# Minibinder substitutions against a heavy-metal resistance protein

The target was a heavy-metal resistance protein from *Tepidimonas taiwanensis*.

Target sequence: MVNKEWLFWRTRACALLVASALVSGAQASGLPSAVADESYPIVELMPIVMKHEAELALSPEQSAALVEFRRAAMPKRLALQSEIKQVRAELRQRILDGAAPAQQQALLERWLRAEREHAEMRARCAEFLRTTLTPQQMALVQQRYVESLR

Starting binder: MKKFKKIDVDDKFDSDFLLEFAYYVKDKNPDDKDFTVEKFFEEVAKHYEEGGSDGVVAFLFELVK

All structures and effects on binding below are computed predictions, not measurements.

## p.Lys2Glu

The p.Lys2Glu substitution left predicted affinity essentially unchanged, and the starting binder remained the best design so far. Binder residue 2, in the N-terminal loop, had no lasting contact with the target with either charge, although the binder's modelled position moved.

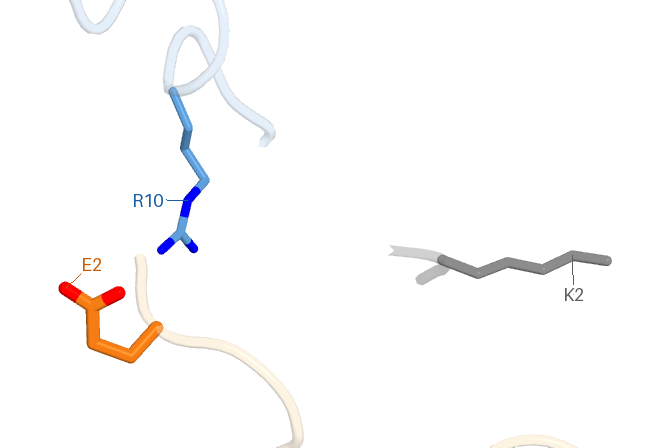
Binder p.Lys2Glu near target Arg10, with the old binder overlaid on the new pose (old side chain gray, new orange, target residues blue). The close-ups each come from a single predicted structure, whose polar contacts are dashed; the text goes by what most predictions agree on, which may be fewer bonds.

## p.Phe61Trp

Predicted affinity held steady with p.Phe61Trp, which was not kept. In binder helix 3, Phe61 lay against target Leu78, Ala79 and Ser82. Tryptophan still covered Leu78 and Ala79 and hydrogen-bonded to Ser82, so the site appeared to accept a larger ring without rewarding it.

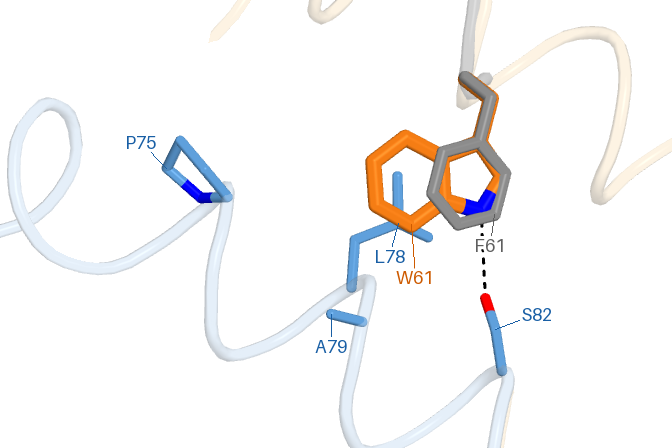
Binder p.Phe61Trp with target Pro75, Leu78, Ala79 and Ser82.

## p.Lys3Met/p.Asp11Val/p.Asp54Glu

This variant had much lower predicted affinity. Binder loop residue Asp11 had formed a salt bridge with target Arg88, whereas valine only grazed target Lys85. In binder helix 3, the longer Glu54 lost the aspartate's bridge to Lys85. Binder residue 3 stayed clear of the target. Lost charge pairing may have contributed, but no substitution was isolated.

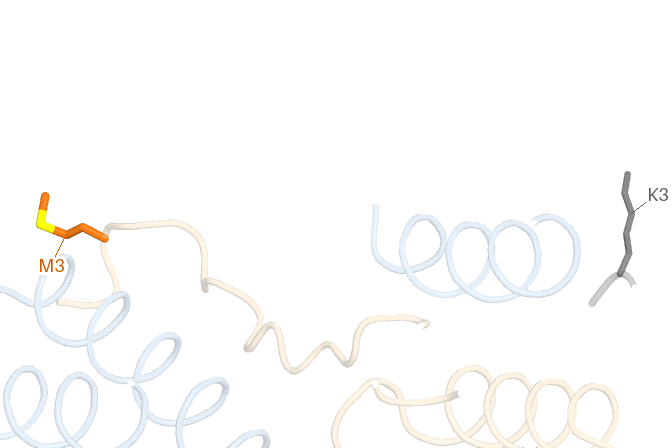
Binder p.Lys3Met, with the old binder overlaid on the new pose and no target residue near enough to draw.

## p.Phe4Arg/p.Lys6Arg/p.Phe17Gln

Here too, predicted affinity was far lower. Phe17, in binder helix 1, had rested against target Met74, Arg77 and Gln81; glutamine retained only Gln81. Neither new arginine in the binder's loop engaged the target. The likeliest cause was removal of a ring that covered methionine and the hydrocarbon stem of arginine.

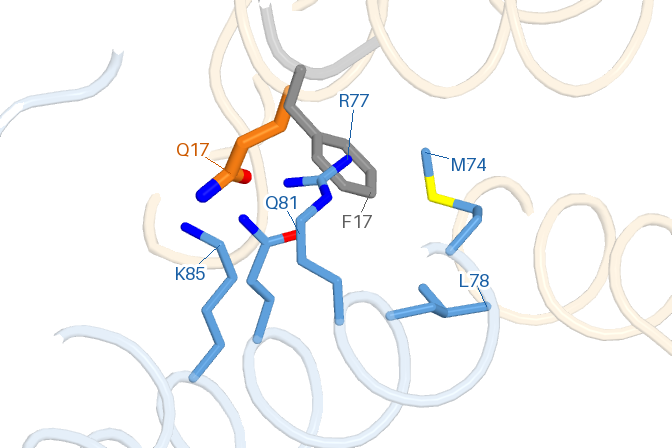
Binder p.Phe17Gln with target Met74, Arg77, Leu78 and Gln81.

## p.Phe13Tyr/p.Phe17Trp/p.Ser53Asn

Predicted affinity fell steeply with these substitutions. The binder could not be placed reliably, so its new contacts were unknown. Previously, its loop residue Phe13 had met target Leu78, Gln81, Ser82 and Lys85, its Phe17 had sat alongside, and its Ser53 had hydrogen-bonded to Lys85. Enlarging all three side chains may have crowded a close fit.

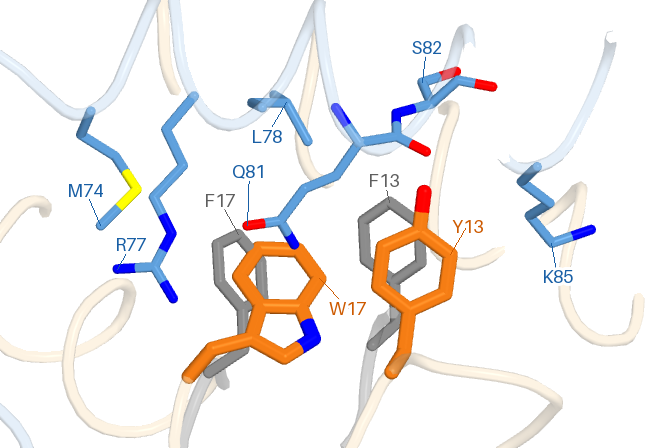
Binder p.Phe13Tyr/p.Phe17Trp overlaid on the earlier pose, with target Met74, Leu78, Gln81 and Lys85.

## p.Phe4Tyr/p.Lys5Ala/p.Lys12Arg

This combination made little difference to predicted affinity and was set aside. Binder loop residue Lys12 had a backbone hydrogen bond to target Gln81, a salt bridge with Glu115, and packing against Ile84 and Arg88. Arginine preserved both polar links and hydrogen-bonded to target Tyr40, but left Ile84 and brought its positive charge near Arg88. These effects may have cancelled. Binder residues 4 and 5 remained outside the interface.

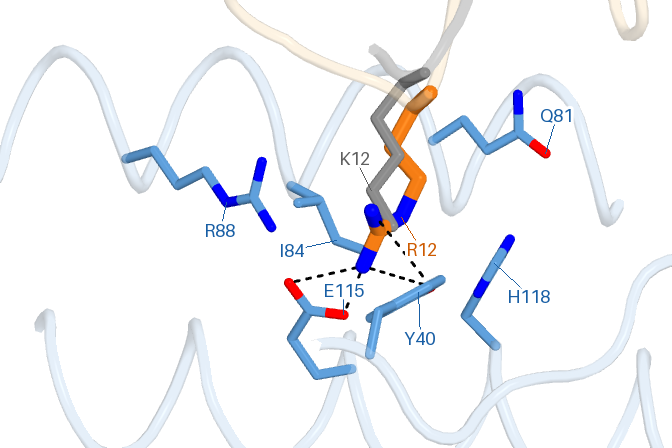
Binder p.Lys12Arg with target Tyr40, Gln81, Ile84, Arg88 and Glu115.

## p.Lys5Gln/p.Tyr24Val/p.Asp54Glu

Predicted affinity was again about the same, and the variant was not adopted. In binder helix 1, valine maintained Tyr24's contacts with target Arg71 and Met74 and also reached Arg70, suggesting that a ring was optional. Binder Gln5 made no contact. Binder Glu54 again lacked the bridge to target Lys85, so that loss alone seemed unlikely to explain the earlier drop involving p.Asp54Glu.

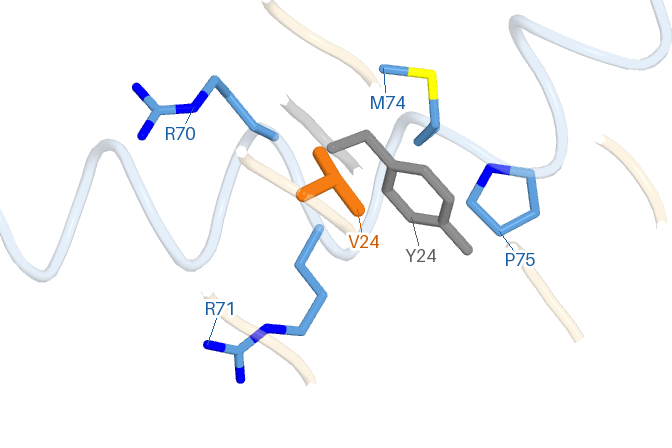
Binder p.Tyr24Val with target Arg70, Arg71, Met74 and Pro75.

## p.Glu20Ile/p.Tyr24Met/p.Lys28Arg

These helix 1 substitutions gave sharply lower predicted affinity. Binder Glu20 had lain against target Met46, Met50 and Met74 while pairing with Arg77. Isoleucine touched Pro47, Met50 and Met74 but could not form the salt bridge. Binder Met24 kept only target Met74, and binder Arg28 lost lysine's faint contact with target Arg71. Leaving Arg77 without its acidic partner was one plausible cost.

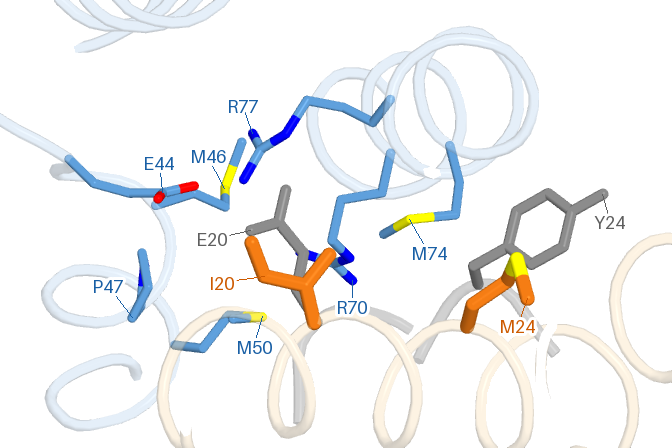
Binder p.Glu20Ile/p.Tyr24Met with target Met46, Pro47, Met50, Met74 and Arg77.

## p.Phe17Trp/p.Tyr24Phe/p.Asp27Arg

Predicted affinity was much lower for this variant, and no dependable complex emerged. Asp27, in binder helix 1, had touched target Val67 and Arg71 and formed a salt bridge with Arg70. Arginine there would face two like charges. Extra bulk at binder position 17 may also have mattered, as could the hydroxyl removed from binder Tyr24.

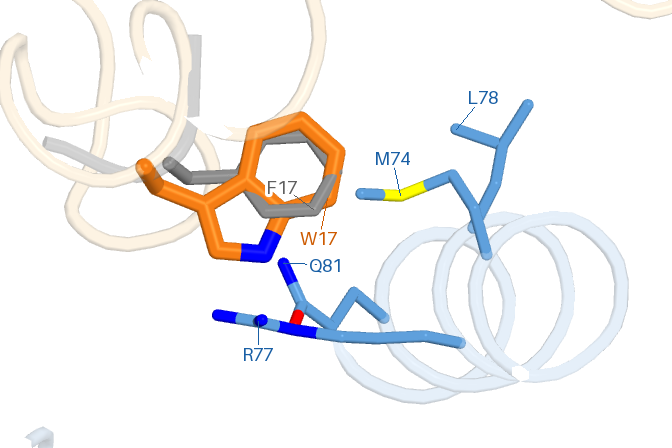
Binder p.Phe17Trp overlaid on the earlier pose, with target Met74, Arg77, Leu78 and Gln81.

## p.Lys5Arg/p.Glu20Pro/p.Asp54Tyr

A large fall in predicted affinity followed these substitutions, leaving the binding mode uncertain. The binder gave up the acids that had paired with target Arg77 and Lys85, while its residue 5 had never been a steady contact. Proline, which lacks a backbone amide hydrogen, may also have distorted binder helix 1.

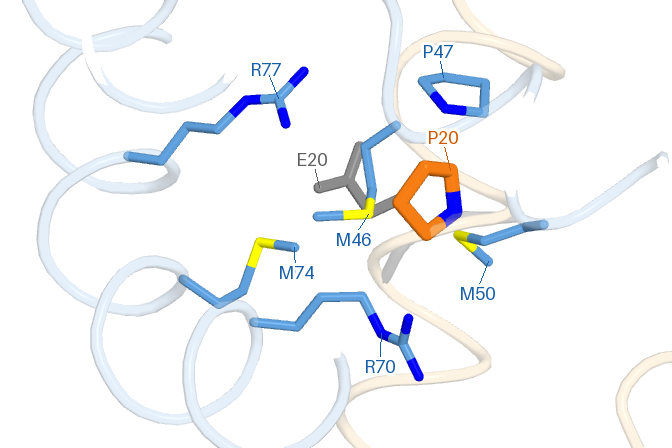
Binder p.Glu20Pro overlaid on the earlier pose, with target Met46, Met50, Met74 and Arg77.

## p.Phe21Ile

With p.Phe21Ile, predicted affinity stayed level, so phenylalanine was retained. In binder helix 1, Phe21 had spanned target Met74 and Leu78, whereas isoleucine reached only Met74. As the binder resettled, its Phe17 picked up Leu78 and its Val64 picked up Met74, perhaps compensating for the smaller side chain.

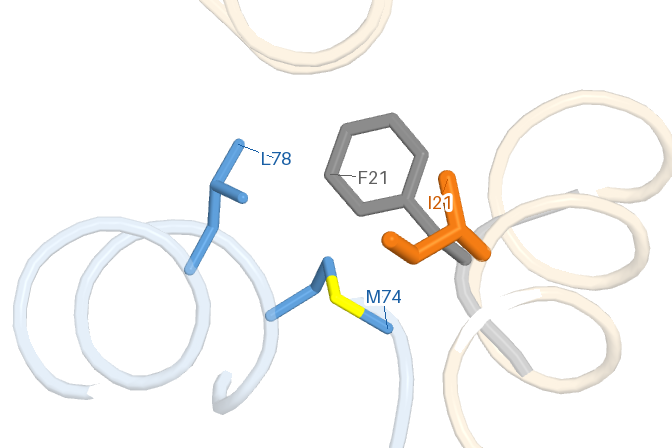
Binder p.Phe21Ile with target Met74 and Leu78.

## p.Leu19Ile/p.Asp27Leu/p.Phe61Tyr

This set lowered predicted affinity greatly and yielded no trustworthy placement. Binder Leu19 had leaned on target Lys51, and β-branched isoleucine is generally less suited to a helix. Binder Leu27 could not pair with target Arg70, and binder Tyr61 added a hydroxyl to the ring that had met target Leu78 and Ala79. Their separate effects were unresolved.

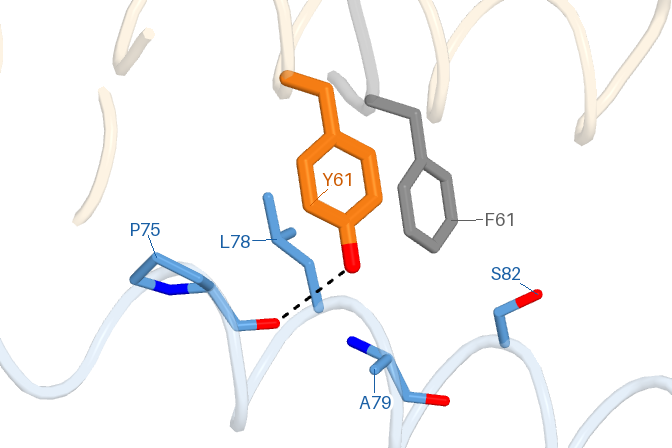
Binder p.Phe61Tyr with target Pro75, Leu78, Ala79 and Ser82.

## p.Phe4Val/p.Glu20Phe/p.Phe61Val

Predicted affinity came out far lower. Binder Phe20 made broad contact with target Met46, Met50, Arg70, Met74 and Arg77, but offered no salt bridge. Binder Val61 merely brushed target Leu78, losing Ala79 and Ser82, and binder Val4 made no contact. The added packing apparently could not offset the missing acid, the shrunken helix 3 side chain, or both.

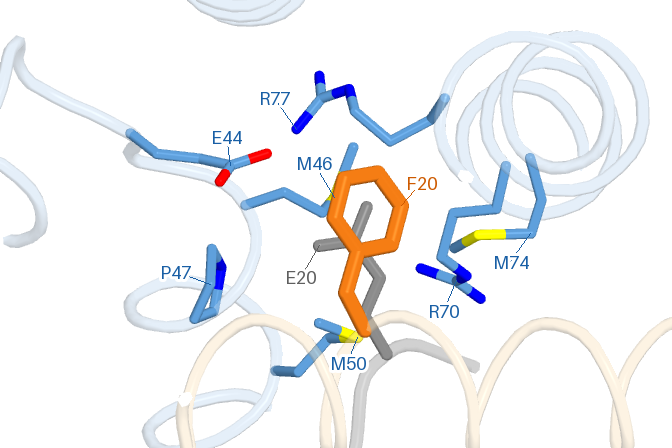
Binder p.Glu20Phe with target Met46, Met50, Arg70, Met74 and Arg77.

## p.Lys2Glu/p.Lys5Asp/p.Ala45Lys

Predicted affinity was higher, and this variant became the best design so far. Neither the binder's loop positions 2 and 5 nor its helix 2 position 45 steadily touched the target before or after, so direct contacts did not explain the gain. The binder's net charge became more negative, which might suit a target face rich in lysine and arginine, though p.Lys2Glu alone had been neutral.

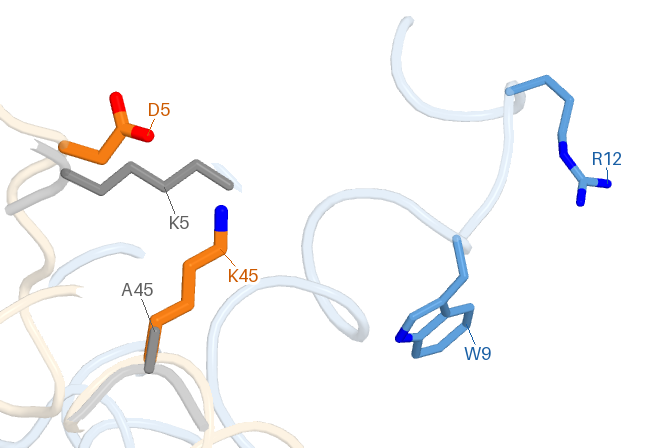
Binder p.Lys5Asp/p.Ala45Lys with target Trp9 and Arg12.

## p.Asp27Lys

Added to that new design, p.Asp27Lys made predicted affinity much lower, with no convincing bound arrangement. Binder Asp27 had touched target Val67 and paired with Arg70. This lone substitution showed that the position mattered, probably because lysine replaced attraction to Arg70 with repulsion.

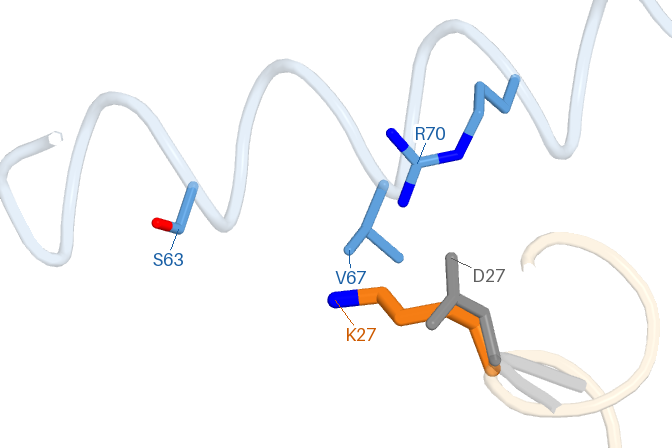
Binder p.Asp27Lys overlaid on the earlier pose, with target Ser63, Val67 and Arg70.

## p.Phe17Pro/p.Asp27Glu/p.Lys28Arg

This variant also had far lower predicted affinity and could not be positioned with confidence. Proline removed the binder ring that covered target Met74, Arg77 and Gln81, and may have disturbed helix 1. Binder Glu27 conserved the negative charge, and binder Lys28 had only skimmed target Arg71. Proline was thus the leading suspect, leaving open whether glutamate could serve at position 27.

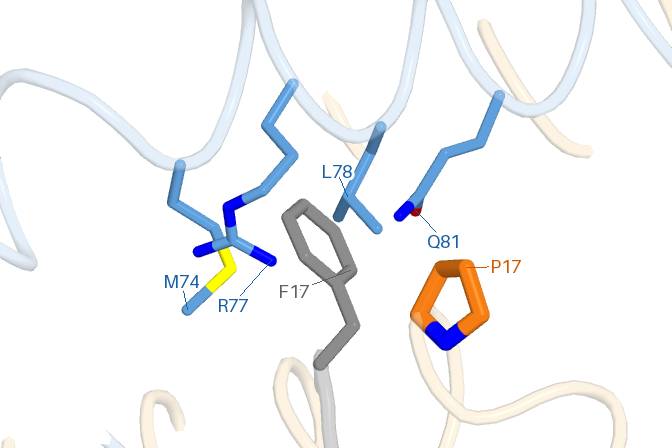
Binder p.Phe17Pro with target Met74, Arg77, Leu78 and Gln81.

## p.Phe4Tyr

The single substitution p.Phe4Tyr gave higher predicted affinity and was carried forward. Binder Phe4 had been clear of the target, while tyrosine lightly touched target Lys51 in a shifted complex. So faint a contact hardly explained the gain. The same substitution had appeared in an earlier neutral variant, so its benefit may depend on the surrounding sequence.

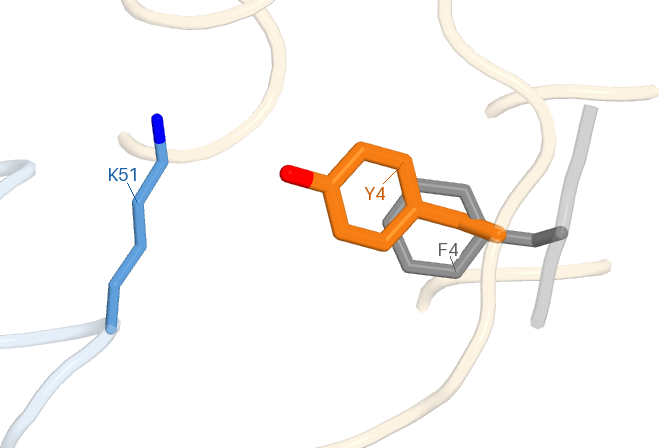
Binder p.Phe4Tyr with target Lys51.

## p.Phe13Ile

Predicted affinity was lower with p.Phe13Ile. Binder Phe13 had stretched across target Leu78, Gln81, Ser82 and Lys85, but isoleucine reached only Lys85. The salt bridge from binder Asp54 to Lys85 also disappeared. The broad ring seemed to cover this stretch of target helix in a way that a compact branched side chain could not.

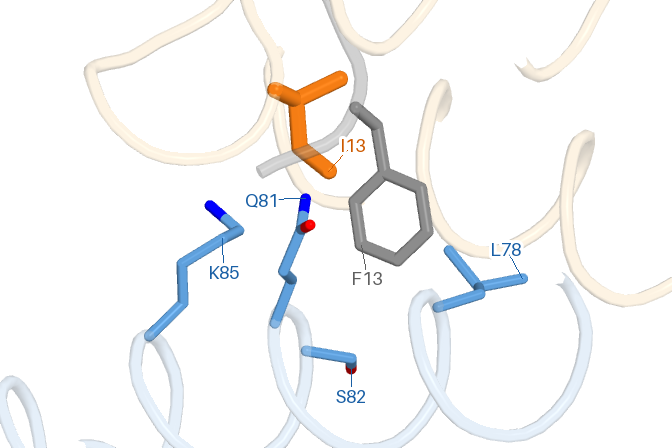
Binder p.Phe13Ile with target Leu78, Gln81, Ser82 and Lys85.

## p.Lys12Leu/p.Leu19Met/p.Val64Leu

Together these substitutions raised predicted affinity above that of the best design so far, and they were kept. Binder Leu12 gave up lysine's salt bridge with target Glu115, but preserved the backbone hydrogen bond to Gln81 and extended its packing from Ile84 to Gln81, Lys85 and Arg88. Binder Met19 added target Pro47 to leucine's contacts with Met50 and Lys51. In binder helix 3, Leu64 met target Pro75 and Leu78, as valine had. Wider nonpolar contact was a plausible reason, though no single substitution could be credited.

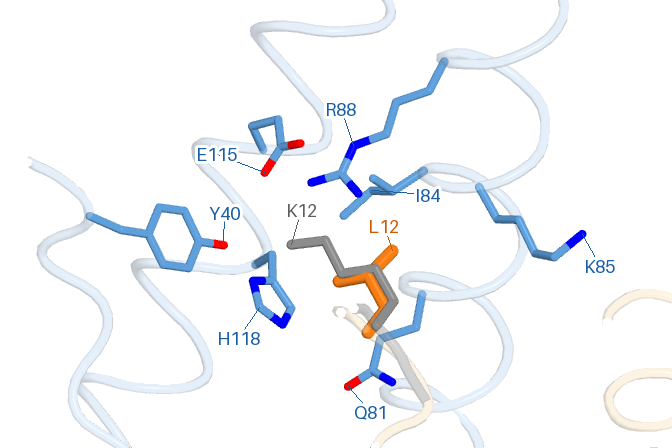
Binder p.Lys12Leu with target Gln81, Ile84, Lys85, Arg88 and Glu115.

## Final design and target preferences

The best design overall carried p.Lys2Glu/p.Phe4Tyr/p.Lys5Asp/p.Lys12Leu/p.Leu19Met/p.Ala45Lys/p.Val64Leu. Its interface was confidently modelled, and its predicted affinity was far higher than the starting binder's.

Final binder: MEKYDKIDVDDLFDSDFLMEFAYYVKDKNPDDKDFTVEKFFEEVKKHYEEGGSDGVVAFLFELLK

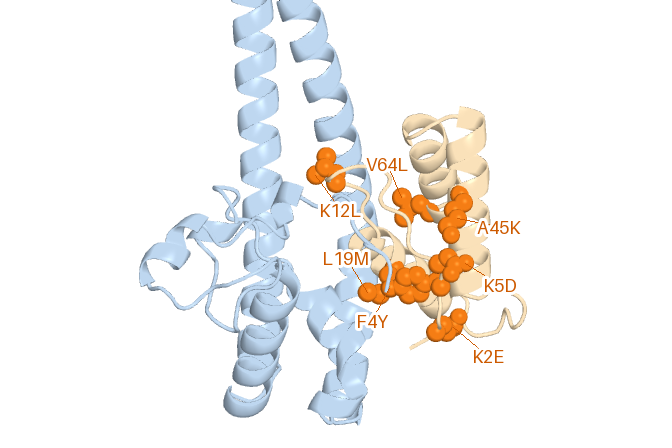
The final complex, with the target pale blue, the binder pale orange and side chains that differ from the start as orange spheres.

The predictions favored nonpolar cover along the target helix running through Met74, Leu78 and Gln81. Phenylalanine at binder position 13 had direct support, while the phenylalanines at 17 and 61 were supported mainly by combined substitutions. Binder position 61 tolerated tryptophan, 21 tolerated isoleucine, and 24 accepted valine in combination. Leu12, Met19 and Leu64 were favored as a group.

Around that patch, the predictions favored acids facing the target's basic residues. The clearest was binder Asp27 opposite target Arg70, followed by Glu20 opposite Arg77 and, less certainly, Asp11 opposite Arg88. Binder Asp16 paired with target Lys51 but was never varied, and the salt bridges from binder positions 12 and 54 appeared dispensable. An acidic N-terminal loop with Tyr4, together with Lys45, was favored for reasons the contacts left unclear.

The predictions disfavored a positive charge at binder position 27 and isoleucine at 13. Every variant that replaced Phe17 or Glu20, including both that put proline in helix 1, had much lower predicted affinity, although each also carried other substitutions.